# Nanobody mutations at the surface of a DUF2218 domain

## The covered surface

The binder covers a set of strands and adjoining loops on a DUF2218 domain-containing protein from Alphaproteobacteria, a surface that mixes aromatic and polar side chains. It is a 114-residue nanobody with three binding loops, CDR1 to CDR3. Every structure and binding outcome described here is computed rather than measured.

Target sequence: MPACHVTISTDHASKYLQQLCKHFAHKVDVNYDKEAGFAALPPGPCTLKASATELYIYCQSDKTNALPISRSIVETHLVKFAWRENLTIIWQDCPDLEEQKKEAQHG

Starting binder sequence: QVQLVESGGGLVQAEGSLRLSCLVSGDSFRFYIKGWYRQAPGKQREFVARINPTDSTKYADSVRGRFTISKDNSKKTLYLQMGSLQPEDTAVYYCRLDSFRVYWGQGTQVTVSS

A model of the two together, with the target as the first chain:
């Protein structure tokens, strides 16, 4: 399944994780605590983890062209919650890990 | 850091039942998407069932109604209850955890005889 992820440096990672998950819970199924979360966003599932200094967000989808929508949903809300700081949000595409083991045509 | 160990496979007669277990060691089990896949000889690994952290499930068409995926967060264990087994269900069954990384178990053999 296609995926994308971002690691965001911030001392407020747990706060933003909880704000994001609490917001998403109004519209979709969510399960979270202070350190980790899951949200069943319409484009596909989104998993979050918070350390003291980093917020990790991992989105995946089996739908065509859905990941840009997932990124937009996350960024739009995160930027609003983090209005007091200028977060650096640089997503990395994670090619389907199953496809990284794309079979060599020798077997 | 995360390890997955499947068990519960074996030889069973057609129309029989088996319950597979996948014990997860390591950090959080709760927030991973959890799944079962299978691979028959000479075929590619295929999706069987998936359960997410909010208990929503999905099944391959070939197993819907016969197989049930479940989990126990306190035991860090994923289950697959397989009923009405047919010879075409014969395969190695793998558990998978999915999040920031994908983890696979070593697999357990299920053989369904006529």
């Amino acid at each position: 399944m296609p995926a994308c992820h971002v690691t965001i440096s911030t001392d407020h990672a747990s706060k933003y994780l909880q704000q994001l998950c609490k917001h998403f819970a109004h519209k979709v199924d969510v399960n979270y605590d202070k350190e980790a979360g899951f949200a069943a966003l319409p484009p596909g599932p989104c998993t979050l983890k918070a350390s003291a200094t980093e917020l990790y967000i991992y989105c995946q989808s089996d739908k065509t062209n859905a990941l840009p929508i997932s990124r937009s949903i996350v960024e739009t809300h995160l930027v609003k919650f983090a209005w007091r700081e200028n977060l650096t949000i640089i997503w990395q595409d994670c090619p389907d890990l199953e496809e990284q083991k794309k079979e060599a045509q020798h077997g | 850091q995360v390890q997955l160990v499947e068990s519960g496979g074996g030889l069973v007669q057609a129309e029989g039942s088996l319950r597979l277990s996948c014990l997860v060691s390591g950090d959080s089990f709760r927030f991973y998407i959890k799944g079962w896949y299978r691979q028959a000889p000479g075929k590619q690994r295929e999706f069987v069932a998936r359960i997410n952290p909010t208990d929503s499930t999905k099944y391959a068409d070939s197993v819907r109604g016969r197989f049930t995926i479940s989990k126990d967060n306190s035991k860090k264990t994923l289950y697959l209850q397989m009923g009405s087994l047919q010879p075409e269900d014969t395969a190695v069954y793998y558990c998978r955890l999915d999040s920031f990384r994908v983890y696979w178990g070593q697999g357990t053999q299920v053989t369904v005889s006529s």

Residues are numbered sequentially along each chain, with no antibody numbering scheme. Initially, CDR1 covers the target's N31 to G37 stretch and reaches P45, CDR2 rests against target F38, and CDR3 meets target T47, Y56, Y58 and Q60. All mutations are in the binder. Each variant is built on and compared with the reference, the best design up to that point.

## The strand bearing target Y58 and Q60

The first variant combines N to T at position 52, D to E at position 98 and V to S at position 102. Within the binder, these changes increase predicted affinity for the target. Binder T52 keeps the contact with target F38, and position 102 stays uninvolved. The longer E98 retains the hydrogen bond to target Q60 and also lies against and hydrogen-bonds to Y58. The binder resettles, bringing its I33 to target T47 and Q60 and its R50 to Q60, while its R30 loses a salt bridge to target D33. No mutation can be credited alone, and all three enter the reference.

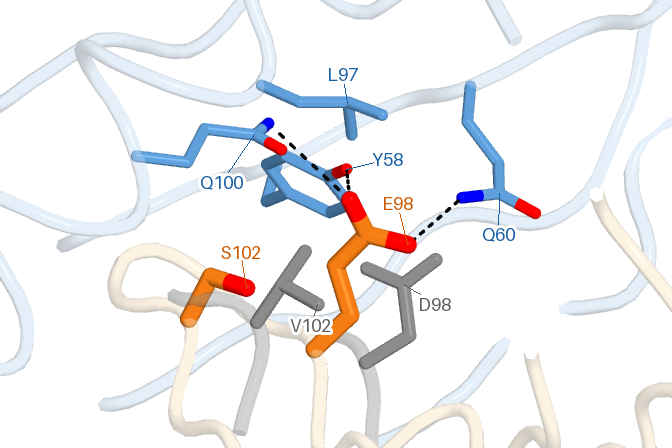
D to E at position 98 and V to S at position 102 near target Y58, Q60, L97 and Q100, with old side chains gray, new ones orange and target residues blue. Only one of the repeated predictions is pictured each time, with dashes for its possible hydrogen bonds; a bond that most other predictions lack is treated as absent in the text.

In our computational screen, E to R at position 98 is predicted to weaken binding. Glutamate hydrogen-bonds to target Y58 and Q60, whereas arginine only grazes Q60, and the binder moves. This site probably suits an acceptor better than a long, positively charged donor. E98 stays.

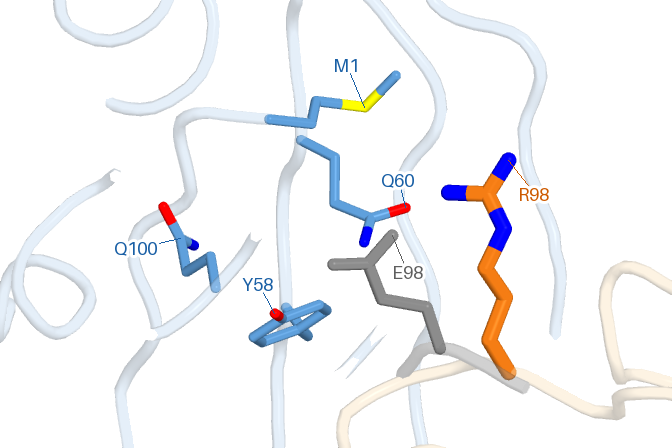
E to R at position 98, with target M1, Y58, Q60 and Q100.

## The target's N31 patch and helix

Predicted binding after F to R at position 31 is far worse than that of the reference. The phenylalanine spreads across target N31, Y32, D33, A36 and G37; with arginine, the binder cannot be placed reliably. The patch seems to need a flat, nonpolar cover, even with acidic D33 nearby. F31 is retained.

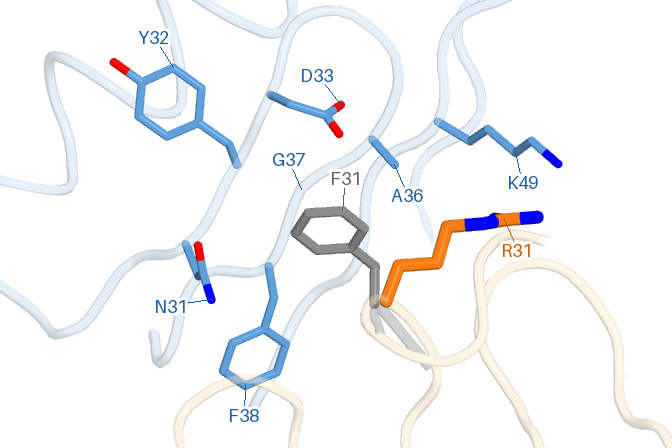
F to R at position 31, superimposed on the reference pose, with target N31, Y32, D33, A36, G37, F38 and K49.

Versus the reference, the variant with R to Q at position 96 is predicted to bind much worse and is discarded. Arginine only brushes target L97 and Q100, and glutamine makes no consistent contact. The binder repositions, losing the salt bridge from its D27 to target K49 and hydrogen bonds to target T47 and Q60. Such light direct contact hardly explains the penalty, so R96 may help hold CDR3 in shape.

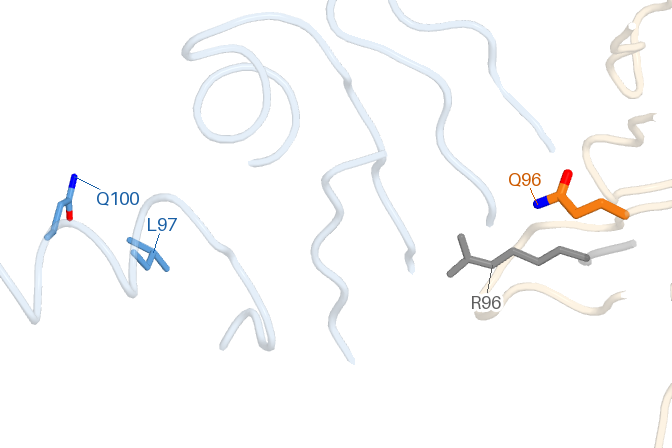
R to Q at position 96, with target L97 and Q100.

## CDR1 and CDR2 around target F38

For binding to the target, P to V at position 53 is predicted to be harmful. Both residues lie against target F38. Binder I33 and T52 gain contacts, but binder D27 loses target K49 and binder F31 loses target D33. Proline's backbone rigidity may matter more than its nonpolar surface, and it stays.

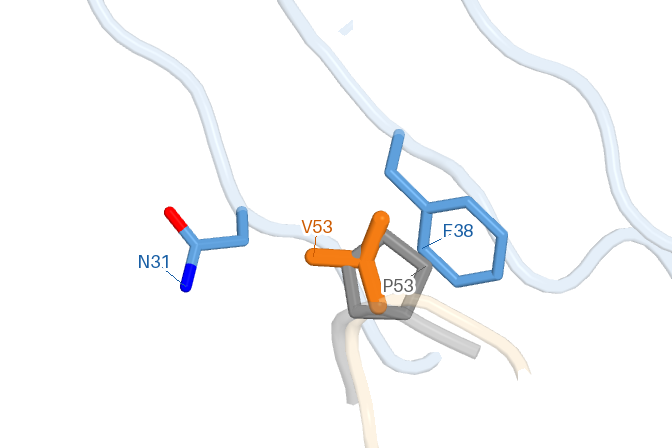
P to V at position 53, with target N31 and F38.

The next variant has I to V at position 33, T to I at position 54 and Y to T at position 103. Together, these changes decrease predicted affinity. Binder V33 keeps target P45 but lacks isoleucine's reach to T47 and Q60. Binder I54 still meets target D29 and F38, and position 103 makes no lasting contact either way. The binder shifts and its E98 leaves target Y58. The individual effects cannot be separated, and none of the mutations is kept.

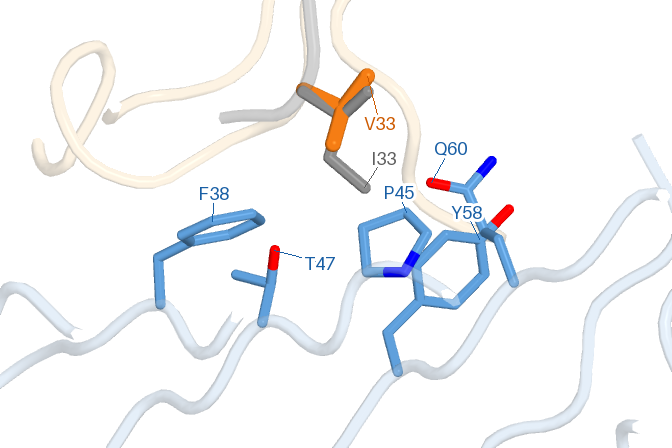
I to V at position 33, with target F38, P45, T47, Y58 and Q60.

Our screen predicts that F to L at position 31 weakens binding. Leucine still touches target N31, Y32 and A36 but misses D33 and G37, and binder R30 regains its salt bridge to D33 without making up the loss. Leucine is less damaging than arginine, suggesting that nonpolar character helps and a broad ring helps more. The reference is unchanged.

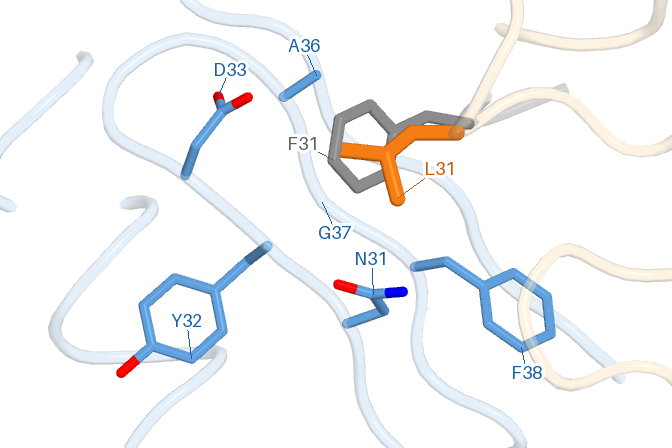
F to L at position 31, with target N31, Y32, D33, A36, G37 and F38.

Binding after S to G at position 56 is predicted to be better than that of the reference. Neither residue holds a contact with the target, and the hydrogen bond from binder R50 to target Q60 disappears, so contacts do not explain the gain. Glycine may let CDR2 turn more comfortably. This variant becomes the reference.

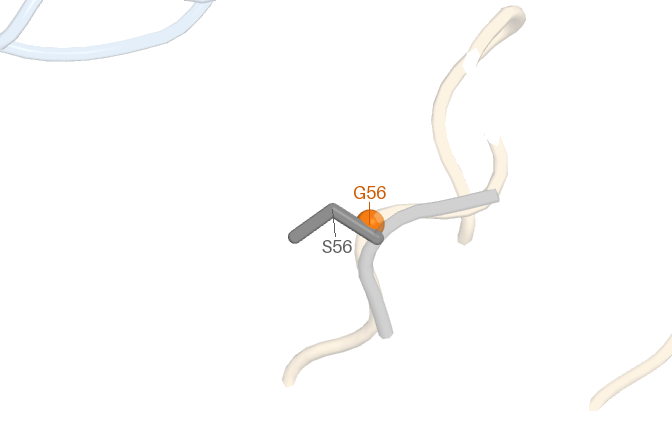
S to G at position 56, with no target residue close enough to be drawn.

Versus this reference, a variant with D to E at position 27, P to V at position 53 and R to K at position 96 is expected to bind far worse. The original residues supply a salt bridge to target K49, packing against target F38 and, in this reference, a hydrogen bond to target Q100. The variant yields no trustworthy complex despite preserving both charges. Valine 53 is unfavorable alone, but the other mutations' shares are unknown. All three are dropped.

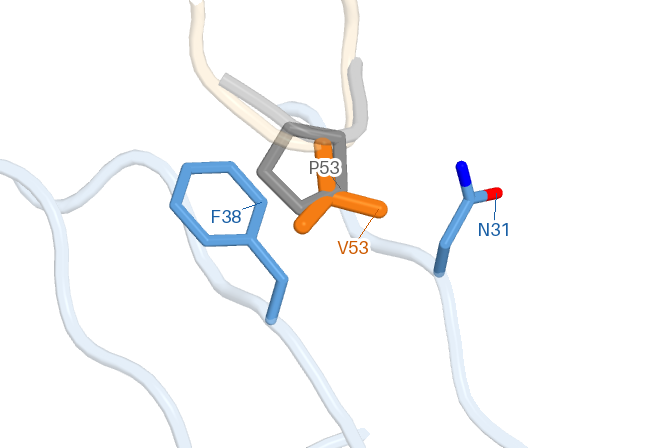
P to V at position 53, superimposed on the reference pose, with target N31 and F38.

R to Y at position 50 is predicted to benefit binding. Both side chains only skim target M1, P45 and Q60, and binder E98 loses its hydrogen bond to Q60. No new contact accounts for the improvement, although a neutral ring may be easier to shield from water than a charged group. Y50 is carried into the reference.

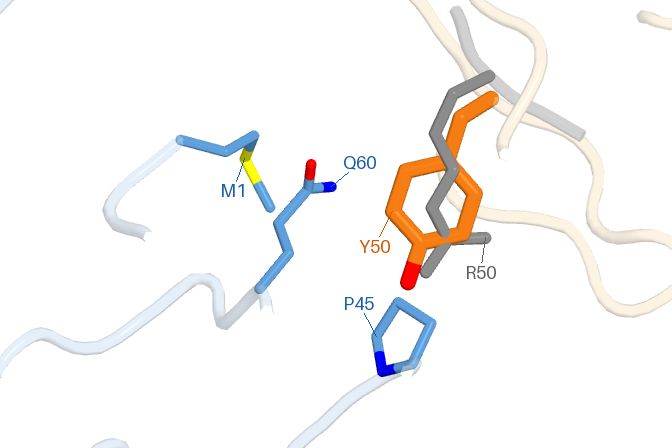
R to Y at position 50, with target M1, P45 and Q60.

## CDR3 and its neighbors near target T47

Within the binder, S to D at position 99, R to Q at position 101 and S to A at position 102 together sharply decrease predicted affinity, and no dependable binding arrangement emerges. Of the original residues, only S99 consistently touches the target, through a hydrogen bond to T47. Replacing its hydroxyl with a charge is a plausible cause, but is not tested alone. The variant is set aside.

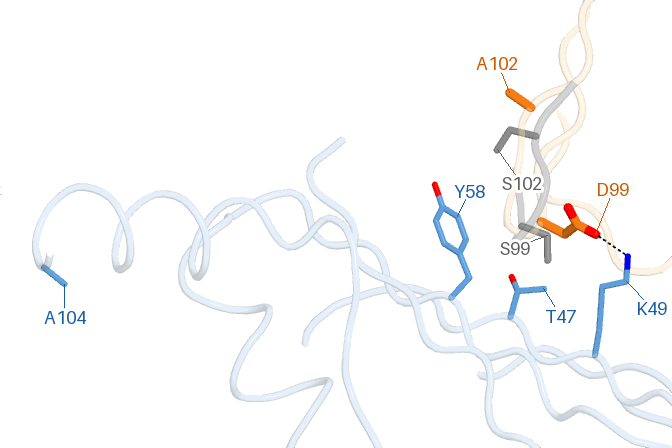
S to D at position 99 and S to A at position 102, with target T47, K49, Y58 and A104.

In the screen, Y to K at position 103 is predicted to weaken binding. Neither residue engages the target, yet binder I33 and E98 lose interactions with target Y58, and binder S99 loses its bond to target T47. The tyrosine may support CDR3 from within the nanobody, and it remains.

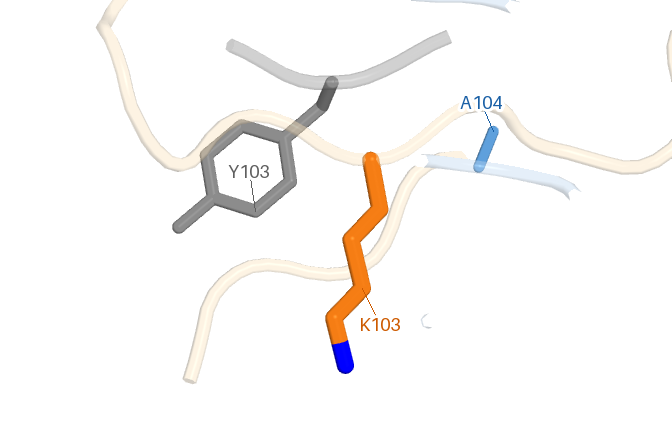
Y to K at position 103, with target A104.

Predicted binding after Y to R at position 50, T to V at position 54 and E to D at position 98 is much worse than that of the reference. Binder R50 has no persistent contact, V54 keeps threonine's neighbors, and the shorter D98 bonds to target Q60 instead of Y58. The binder moves, taking its I33 away from target T47, Y58 and Q60 and toward F38. This combination cannot apportion the loss, and it is not adopted.

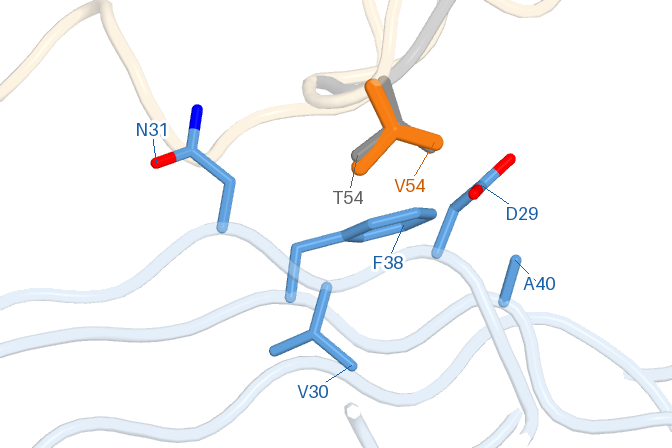
T to V at position 54, with target D29, V30, N31, F38 and A40.

## Loop contacts from target D29 to Q60

Versus the reference, the variant with R to T at position 30 is predicted to bind about equally well. Arginine hydrogen-bonds to target N31, which threonine only brushes. The bond seems to add little, perhaps because water can replace it. The reference keeps R30.

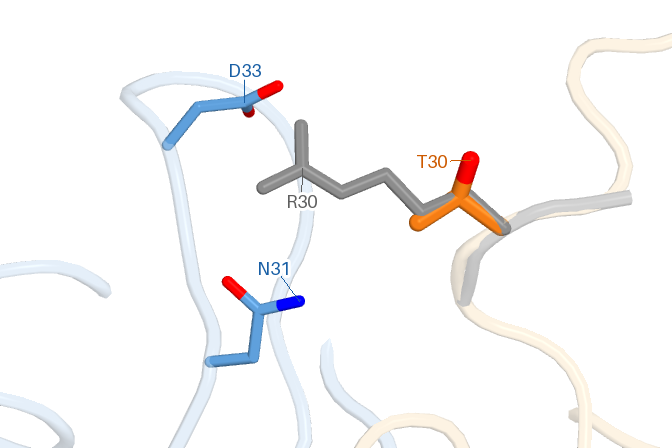
R to T at position 30, with target N31 and D33.

For binding to the target, F to S at position 100 is predicted to be very harmful. Serine still touches target Y56, and binder Y32 gains a hydrogen bond to target K49. However, a small hydroxyl side chain probably buries much less of Y56 than an aromatic ring does. F100 stays.

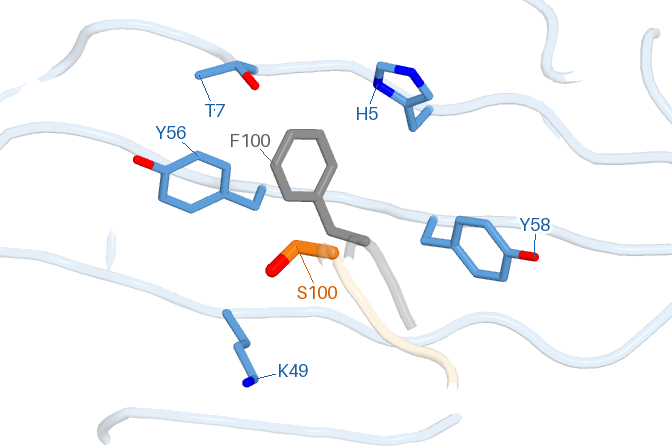
F to S at position 100, with target H5, T7, K49, Y56 and Y58.

The change from I to L at position 33 greatly decreases the binder's predicted affinity and is not kept. Isoleucine fits against target P45, T47, Y58 and Q60; leucine retains only P45, and the binder is displaced. Because the two are isomers, shape is the likely cause. Valine's similarly reduced contacts suggest that both length and branching next to the backbone matter.

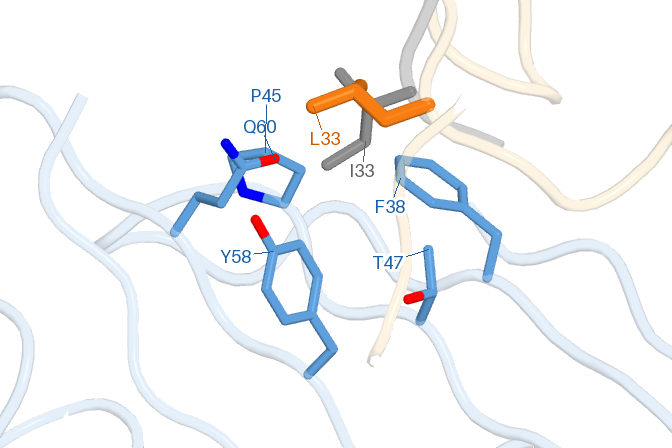
I to L at position 33, with target F38, P45, T47, Y58 and Q60.

Our screen predicts that T to V at position 54 weakens binding severely, so T54 is retained. Both residues contact target D29, V30 and F38, but with valine the binder shifts and its I33 leaves target T47, Y58 and Q60. This mutation alone thus reproduces the I33 losses seen when it accompanies mutations at positions 50 and 98. Threonine's hydroxyl may help orient CDR2. Isoleucine also lacks that group, although its milder loss, with other mutations on an earlier reference, is hard to compare.

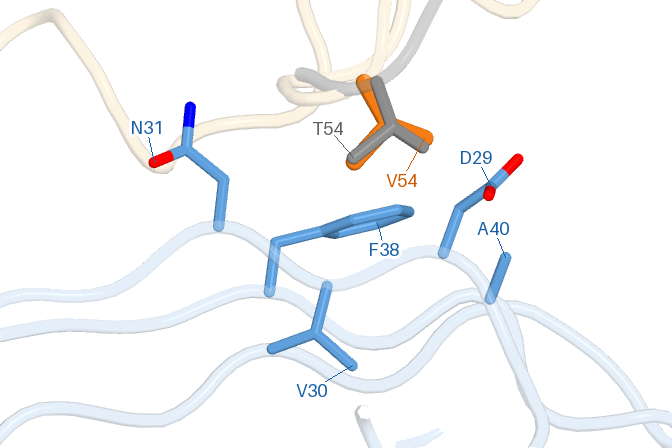
T to V at position 54, with target D29, V30, N31, F38 and A40.

## The assembled interface

The best design is the reference established by R to Y at position 50, which also carries T52, G56, E98 and S102. It is predicted to bind far better than the starting nanobody, with a confidently modelled interface.

Final binder sequence: QVQLVESGGGLVQAEGSLRLSCLVSGDSFRFYIKGWYRQAPGKQREFVAYITPTDGTKYADSVRGRFTISKDNSKKTLYLQMGSLQPEDTAVYYCRLESFRSYWGQGTQVTVSS

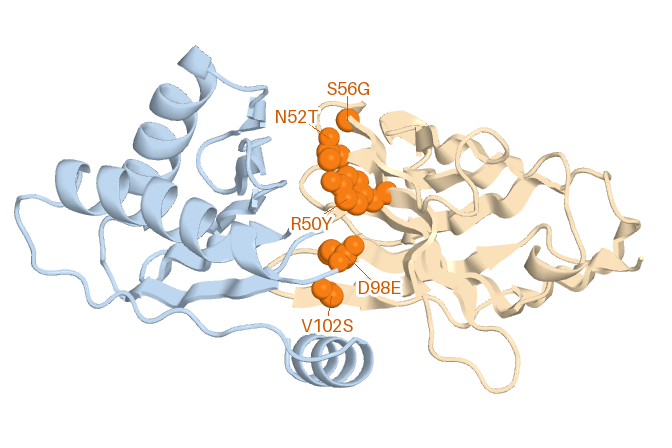
The whole final complex, with the target pale blue, the binder pale orange and side chains that differ from the start as orange spheres.

Beyond the mutated sites, binder K58 forms a salt bridge with target D62, and binder F47 and W104 touch target M1 and L97, respectively. Binder R45 sits near the like-charged target K101. None of these binder positions is varied.

The predictions favor aromatic rings at binder positions 31 and 100, covering the target's N31 to G37 patch and Y56, with isoleucine at 33 fitted among target P45, T47, Y58 and Q60. Beside target F38, they favor proline at 53 and threonine at 54. Glutamate at 98 and serine at 99 supply hydrogen bonds to target Y58 and T47, although the evidence for serine comes from a combined variant. Binder Y50, G56, R96 and Y103 are preferred despite little direct contact, while position 30 tolerates threonine.

The predictions disfavor arginine at 31 or 98, shrinking the rings at 31 and 100, and replacing R96 with glutamine or Y103 with lysine. They also warn against seemingly conservative swaps, particularly leucine at 33 and valine at 54, which reposition the binder on this surface.